Client: The target is an HTH asnC-type domain-containing protein.

Target sequence: MLDQTDTQILKELTKNCRIKINHLAQHVHLTAPAVTARIKRLEDTGIIKRYTIEVDTEKLGYDRQIFIRAAMKDAQQRAEYSALIKRYRNAIRHHYRVTGDMPYLIEGAFHSRAELNEFLLELGTVATYKVSDVIDQLI

Starting binder sequence: GVYARGRRIYRRLRPQLQELARQIPNPKEVLEQAKALVSKEPGFPKLKLAFEYNISMADDMTHKEVEEFLDFALKMAYKVTVAQSAREERERQ

Backbone model:
């Protein structure tokens, strides 16, 4: 069960996962070993799933960030769809089942238009879909 | 065999698509005329959405990117045709 201190630790790590343990301990009024033990428990229980970075892809000039809403053409193509998603896991940041008439939502970051188009052409063999290019991230 | 129809479609369309890309400087016009050519093929419904997406993005595409897309689309048209031919062969047995 999470207590208020665990919640604050998660909040601080969300802001800066490279925060020094001593500084985090000061923020939450614990010793550094106590914070370390709490973080380990959050990791071991799967509450902290992984650490990652957010990259400014505009400054790199190459990533294509997109959202795709998709619906299977036939229920029998669910296995082919799943296999396609797995093949592109390096480009697919998140894959969700959502409510509505197109119940799959794909968040992707493709390195090139060529990579995106290879994916879209394969996706079209198993699904109908709509693509939205991300123009800006507002938060 | 199961590959013959796919090869015929590929061999017929490839030079036509290359000619469009060479002759027409405007990416959107290339993609629209390419879509019209490929739409005559029975497998086109599986490619349609990718064409429409790229047409909507054409102002941001380089000539090389248009050629790459058409190459991928042609390869997919081949694959779709081969898959259909294979299905038809199995159903005859």
């Amino acid at each position: 069960m999470l207590d208020q201190t665990d919640t604050q630790i998660l909040k601080e790590l969300t802001k800066n996962c490279r925060i020094k343990i001593n500084h985090l301990a000061q923020h939450v009024h614990l010793t550094a070993p106590a914070v370390t033990a709490r973080i380990k428990r959050l990791e071991d229980t799967g509450i902290i799933k992984r650490y990652t970075i957010e990259v400014d892809t505009e400054k790199l000039g190459y990533d294509r960030q997109i959202f795709i809403r998709a619906a299977m053409k036939d229920a029998q193509q669910r296995a082919e769809y799943s296999a396609l998603i797995k093949r592109y896991r390096n480009a697919i940041r998140h894959h969700y089942r959502v409510t509505g008439d197109m119940p799959y939502l794909i968040e992707g970051a493709f390195h090139s238009r060529a990579e995106l188009n290879e994916f879209l052409l394969e996706l079209g063999t198993v699904a109908t879909y709509k693509v939205s290019d991300v123009i800006d991230q507002l938060i | 065999g199961v590959y013959a129809r796919g090869r015929r479609i590929y061999r017929r369309l490839r030079p036509q698509l290359q000619e469009l890309a060479r002759q027409i400087p405007n990416p959107k016009e290339v993609l629209e005329q390419a879509k019209a050519l490929v739409s005559k093929e029975p497998g086109f419904p599986k490619l349609k959405l990718a064409f429409e997406y790229n047409i909507s993005m054409a102002d941001d595409m380089t000539h090389k990117e248009v050629e790459e897309f058409l190459d991928f689309a042609l390869k997919m048209a081949y694959k779709v045709t081969v898959a259909q031919s294979a299905r038809e062969e199995r159903e005859r047995q």

Consultant: Every structure and binding outcome here is predicted rather than measured.

Client: What does K46→N do in the binder's third helix?

Consultant: It comes out ahead of the starting design in the prediction and becomes the current lead. Binder K46 rests against target T125, and N46 keeps that contact while adding a hydrogen bond to target K73. That bond, or the removal of a positive charge near a target lysine, may help in this design, though neither is established as the cause.

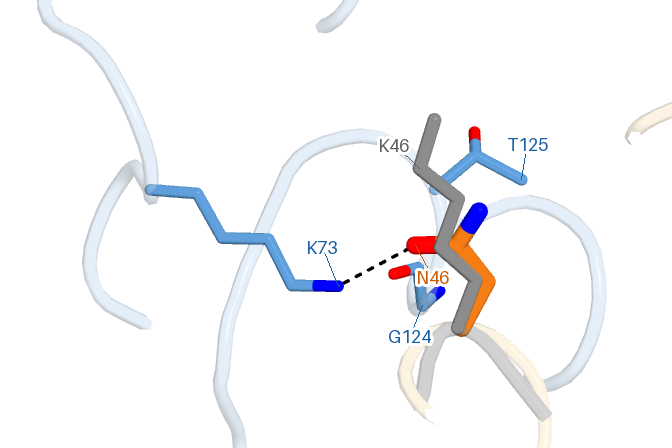
Binder K46→N beside target K73, G124 and T125, with the old side chain gray, the new one orange and target residues blue. In every panel, a dashed line is a polar contact in that particular model; the text follows the consensus of the predictions, so the two can differ.

Client: What about F69→D, in the binder's fourth helix?

Consultant: The calculation strongly disfavors it, so F69 stays. In the current lead, this ring lies against N117 and L121 on a target helix. With aspartate, the binder has no reliable predicted placement, so there are no new contacts to read. Probably a short, charged side chain cannot cover the target's leucine as the ring does, and is costly to bury.

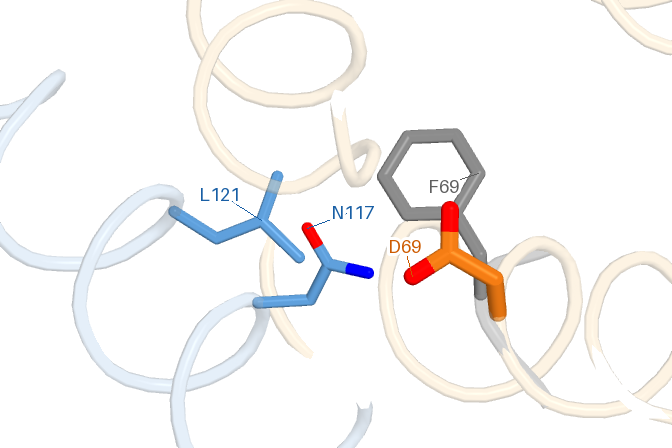
Binder F69→D laid onto the earlier design's pose, with target N117 and L121.

Client: How does D60→Q fare, in the loop between those binder helices?

Consultant: It is favored by the calculation and joins N46 in the current lead. Both residues make a backbone hydrogen bond to target R113, so the contacts do not explain the gain. The mutation removes a negative charge and lengthens the side chain, which might suit the loop itself.

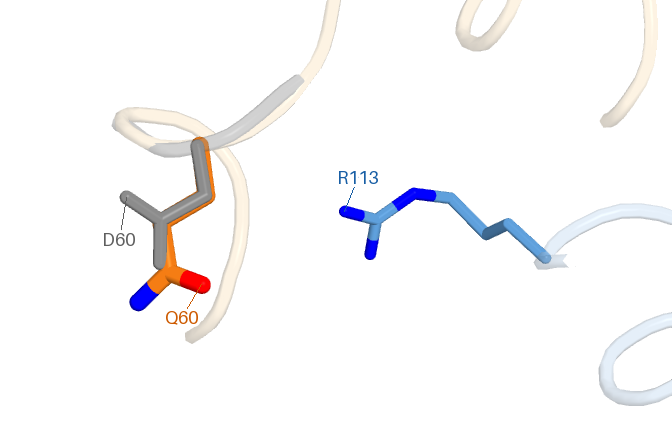
Binder D60→Q with target R113.

Client: And Q60→K together with F72→L?

Consultant: The pair comes out ahead, so the current lead now carries N46, K60 and L72. Binder K60 retains the backbone hydrogen bond to target R113. In the fourth helix, L72 sits against target A114 and E118, as the phenylalanine does, so an aromatic ring seems unnecessary there. The partners are unchanged, and neither mutation can take the credit alone.

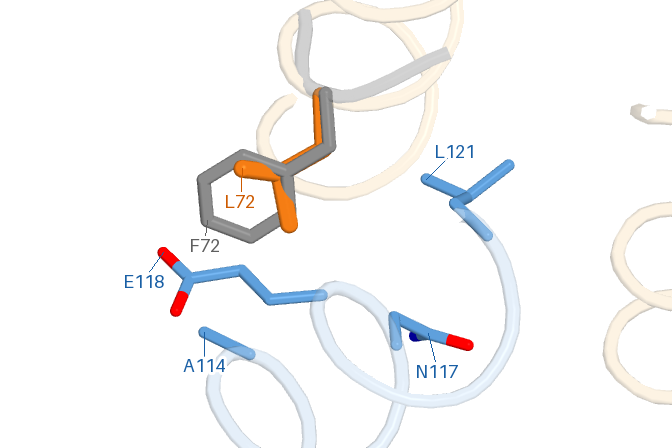
Binder F72→L with target A114, N117, E118 and L121.

Client: What happens with A50→F and E68→V in the binder?

Consultant: That design falls far behind the current lead. Binder A50, in the third helix, touches target L121 and makes a backbone hydrogen bond to Y129 on a target strand. F50 keeps both and reaches target N117, but binder L47 loses L121, and binder F69 loses N117 and L121. Position 68 only grazes target A114 with either residue. The bulky ring may be crowding its neighbors off the target, although the valine cannot be excluded as a cause.

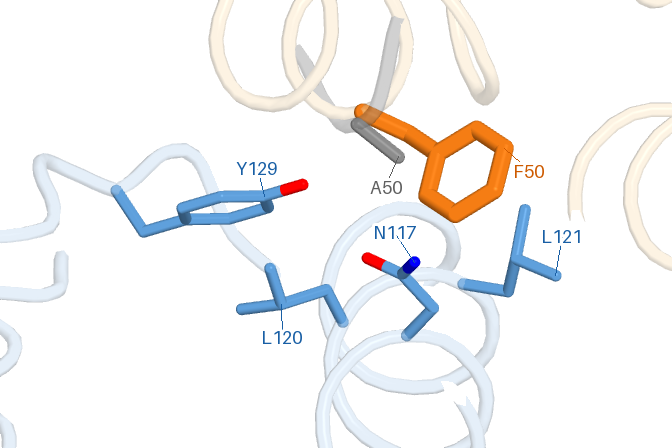
Binder A50→F with target N117, L120, L121 and Y129.

Client: How about N54→L in the third helix?

Consultant: It is heavily disfavored and is not kept. Binder N54 hydrogen-bonds to target N117, whereas leucine can only lean against it. Elsewhere, binder A50 gains contact with target L120 and binder A73 with target L121, while binder L72 loses target E118. A likely reading is that extra hydrophobic contact does not make up for covering a polar amide without offering it a partner.

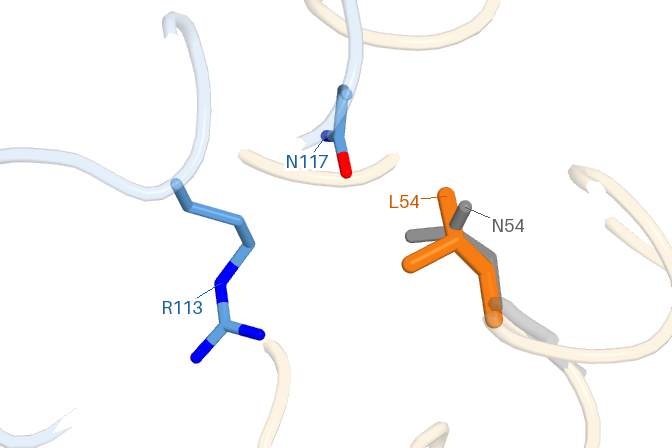
Binder N54→L with target R113 and N117.

Client: What does N46→F give?

Consultant: It comes out about level, and the current lead keeps N46. Phenylalanine gives up the hydrogen bond to target K73 and lies against target G124 as well as T125. Either the added surface offsets the lost bond, or neither matters much.

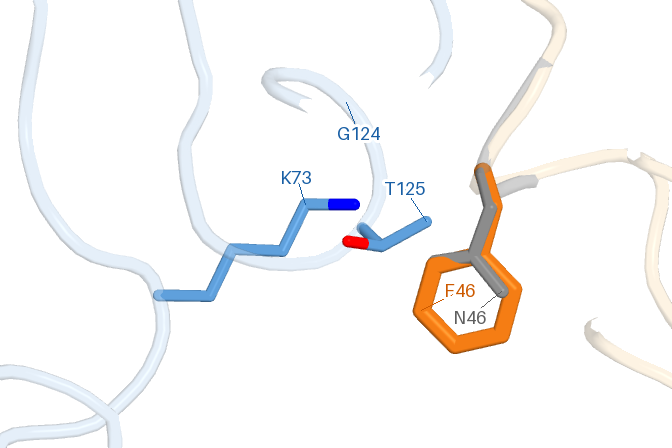
Binder N46→F with target K73, G124 and T125.

Client: And next door in the binder, P45→Q?

Consultant: The prediction hardly moves, so P45 remains. Proline and glutamine alike only brush target K73 from this spot on the third helix, which suggests there is little interface to gain or lose.

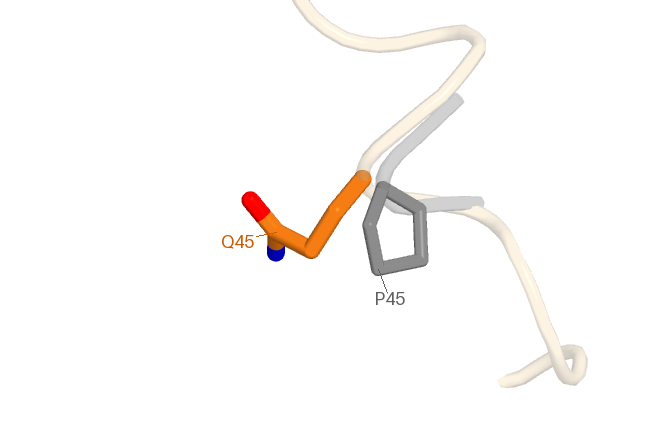
Binder P45→Q, with no target residue near enough to draw.

Client: What if N46→K restores the starting residue?

Consultant: The calculation has no clear preference, and N46 stays. Lysine keeps the contact with target T125 and loses the hydrogen bond to target K73. This qualifies the earlier result: asparagine's advantage in the starting design is not evident once K60 and L72 are present. The contacts do not say why, but the bond appears dispensable here.

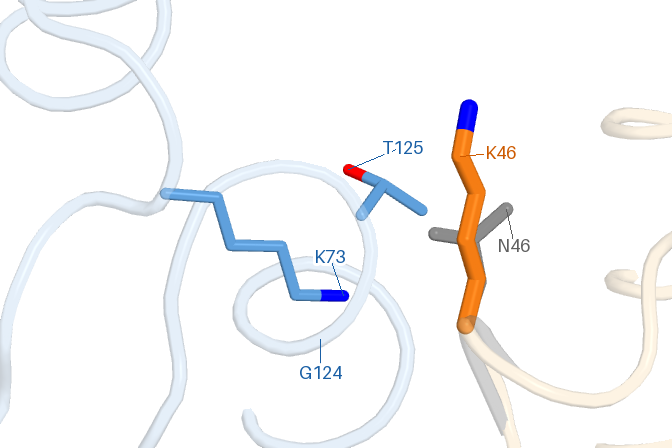
Binder N46→K with target K73, G124 and T125.

Client: How do N46→H and M76→H do together?

Consultant: They roughly tie with the current lead and are not carried forward. Binder H46 touches target T125 without bonding to K73. In the fourth helix, H76 keeps methionine's contacts with target L121 and E122 and adds a hydrogen bond to the L121 backbone, while binder L47 loses touch with that leucine. These changes may cancel, or each may be small.

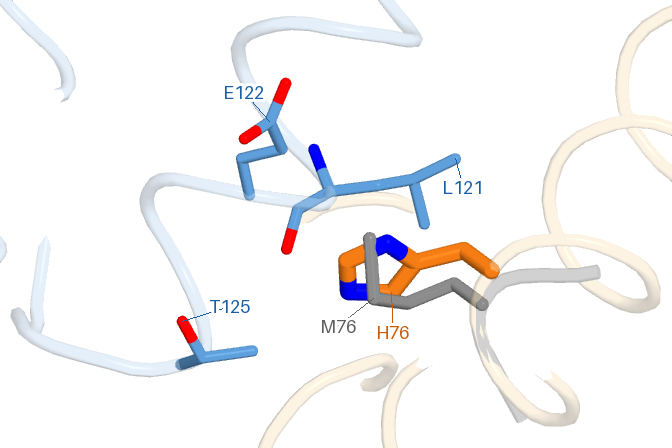
Binder M76→H with target L121, E122 and T125.

Client: And M76→Q alone?

Consultant: It is neither favored nor disfavored, so M76 is retained. Glutamine still meets target L121 but lacks methionine's contact with E122. Its similar length and flexibility may be enough for this position, despite its polar tip.

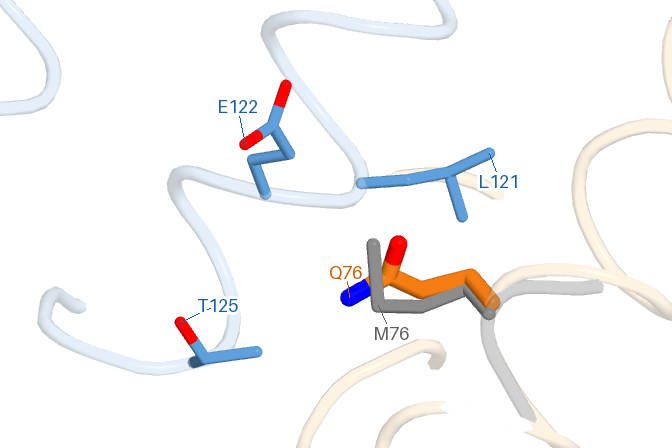
Binder M76→Q with target L121, E122 and T125.

Client: What comes of N46→Q with E52→D?

Consultant: The result is essentially unchanged, and neither is adopted. Binder Q46 stays against target T125, but its longer amide does not reproduce the hydrogen bond to target K73. Binder position 52, also in the third helix, keeps its negative charge and has no persistent target contact in either form.

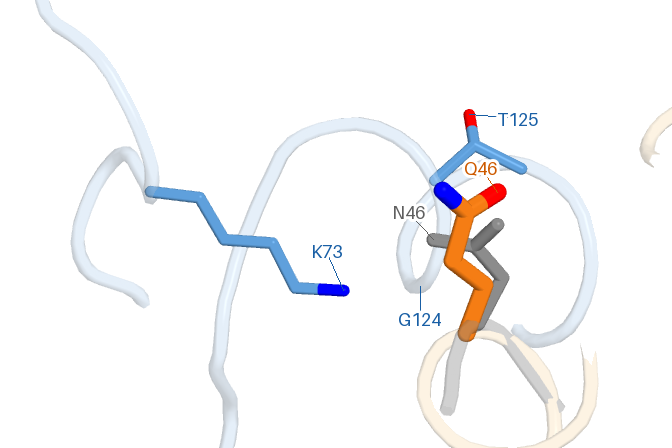
Binder N46→Q with target K73, G124 and T125.

Client: What about M57→Q with Y78→F?

Consultant: This design runs about even with the current lead, which stands. In the third helix, binder M57 rests on D133 of a target strand, and Q57 hydrogen-bonds to it instead. An amide is a reasonable partner for a carboxylate, but such a bond often just replaces one to water. Binder position 78, in the fourth helix, makes no lasting target contact with either ring.

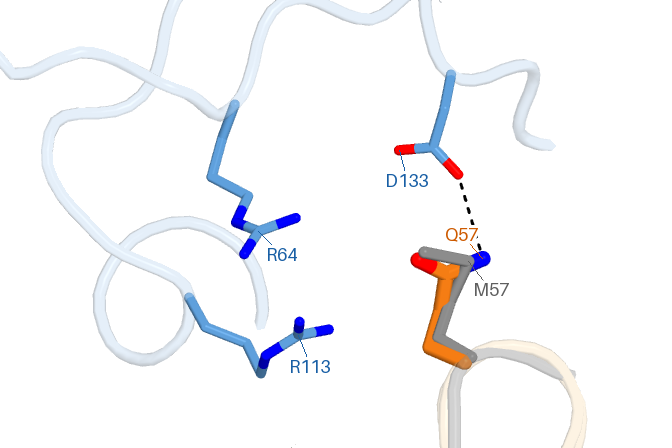
Binder M57→Q with target R64, R113 and D133.

Client: How does the binder take E65→Y and M76→I, both in the fourth helix?

Consultant: It comes out far behind, and both are left out. In the current lead, E65 lies against target R113 and forms a salt bridge with it, while M76 meets target L121 and E122. The prediction cannot settle on a trustworthy complex for the variant. Tyrosine lacks the charge for that bridge, and isoleucine branches close to the backbone where methionine is slender, so either or both could be responsible.

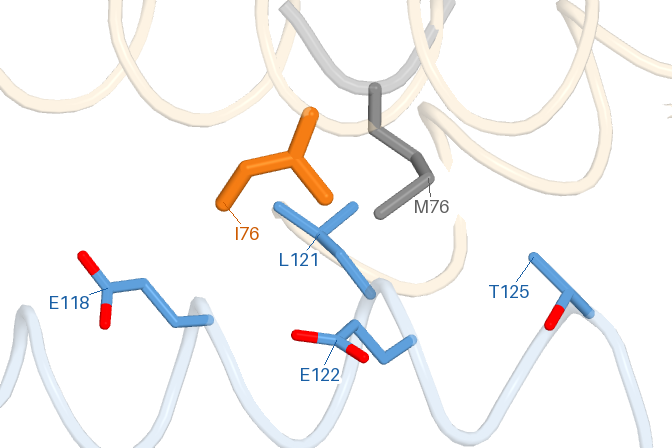
Binder M76→I laid onto the earlier design's pose, with target E118, L121, E122 and T125.

Client: What does A50→Y do by itself?

Consultant: The calculation disfavors it by a wide margin, so A50 stays. Alanine fits against target L121 with a backbone hydrogen bond to target Y129, while the tyrosine design has no dependable docked arrangement. Alongside the design containing F50, this suggests that an aromatic ring has too little room where the binder's helix approaches the target's strand.

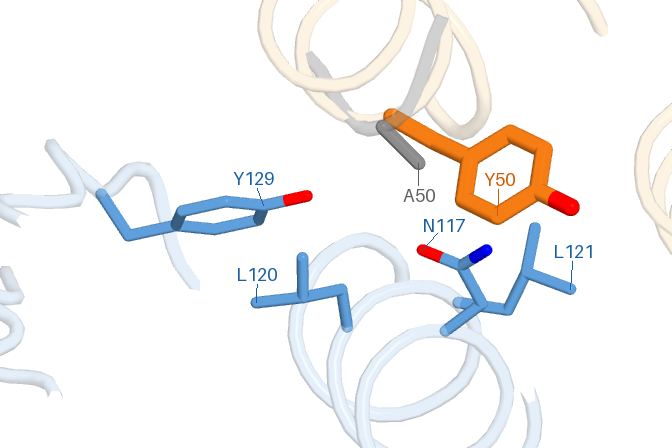
Binder A50→Y with target N117, L120, L121 and Y129.

Client: And E65→D?

Consultant: That is on a par with the current lead, which keeps E65. The shorter aspartate preserves both the contact and the salt bridge with target R113, and binder E68 now settles against target A114. Side-chain length seems negotiable here when the negative charge is kept.

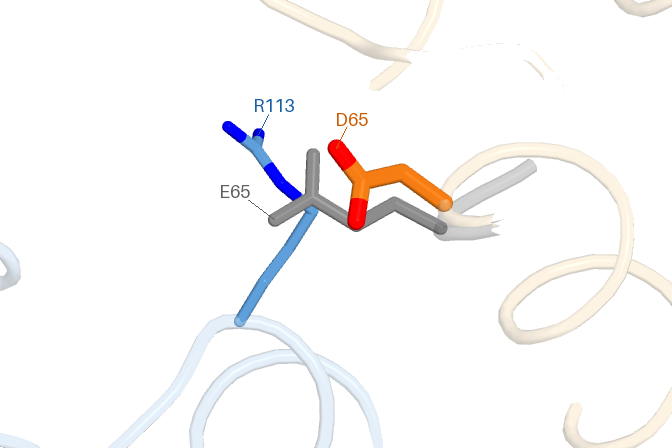
Binder E65→D with target R113.

Client: How does N46→E compare?

Consultant: It lands in about the same place, so N46 remains. Glutamate lies against target G124 and T125, loses the hydrogen bond to target K73 and shows no salt bridge in its stead. Binder position 46 appears largely indifferent to charge.

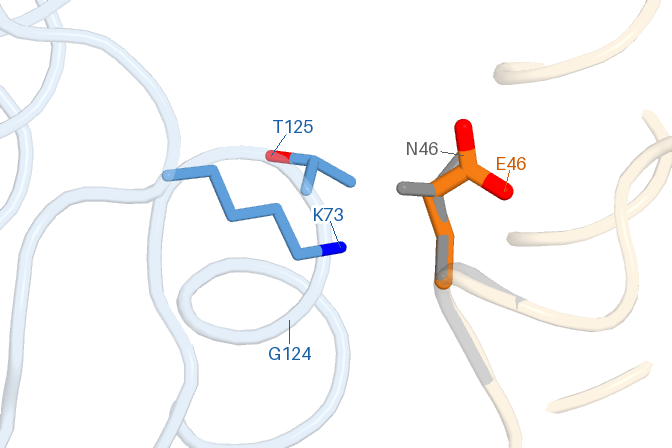
Binder N46→E with target K73, G124 and T125.

Client: What about P45→L?

Consultant: It comes out neither ahead nor behind, and P45 is kept. Like proline, leucine makes only glancing contact with target K73, so its hydrophobic side chain presumably finds little to cover.

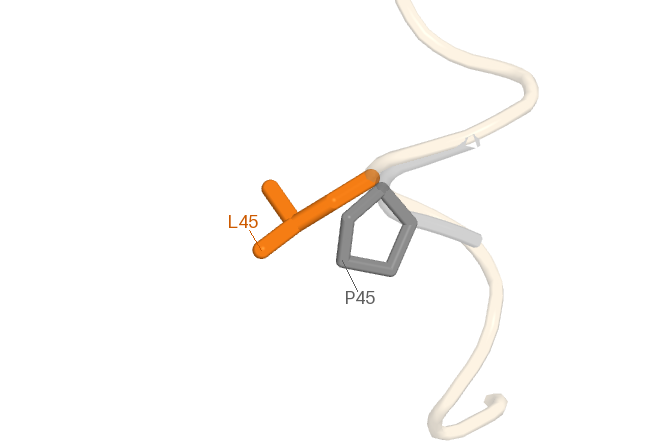
Binder P45→L, with no target residue close enough to show.

Client: Which design is best overall?

Consultant: The current lead, carrying K46→N, D60→K and F72→L relative to the start. It comes out far ahead of the starting design in the prediction, and its interface is modelled with confidence.

Final binder sequence: GVYARGRRIYRRLRPQLQELARQIPNPKEVLEQAKALVSKEPGFPNLKLAFEYNISMADKMTHKEVEEFLDLALKMAYKVTVAQSAREERERQ

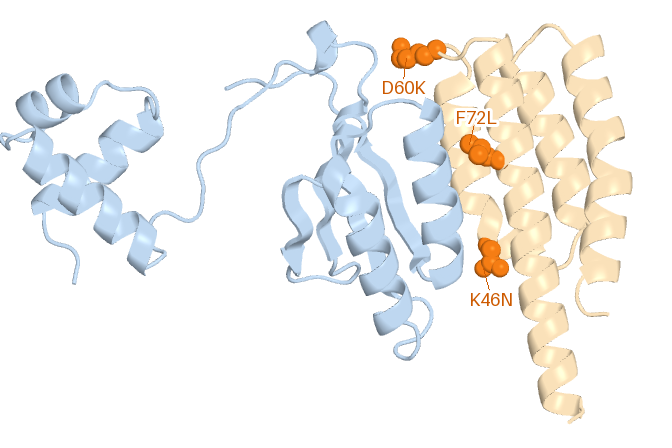
The whole final complex, with the target pale blue, the binder pale orange and the side chains that differ from the start as orange spheres.

Client: So what does this target want from a binder?

Consultant: The predictions favor hydrophobic cover around target L121, supplied by binder L47, A50, F69 and M76. Within that group, they favor a small side chain at 50 and the large nonpolar ring at 69. Beside it, they favor a hydrogen-bonding partner for target N117 at binder 54. Either acidic residue at binder 65 pairs with target R113, although the cost of losing that charge is never isolated. Glutamine is favored over aspartate at binder 60, and lysine there with leucine at 72 does better still.

Binder Y53 spans target L116, L120, V131 and D133 and hydrogen-bonds to D133, binder L49 meets target T128 and Y129, and binder M61 touches target R113. These belong to the modelled interface, but their preferences are untested. Binder positions 45 and 46 tolerate varied side chains, and glutamine is accommodated at 57 and 76.

The calculation argues against aromatic rings at binder 50, aspartate at 69, leucine at 54, and tyrosine at 65 combined with isoleucine at 76. Overall, it favors a close, uncrowded fit around target L121, with polar partners kept for target N117 and R113.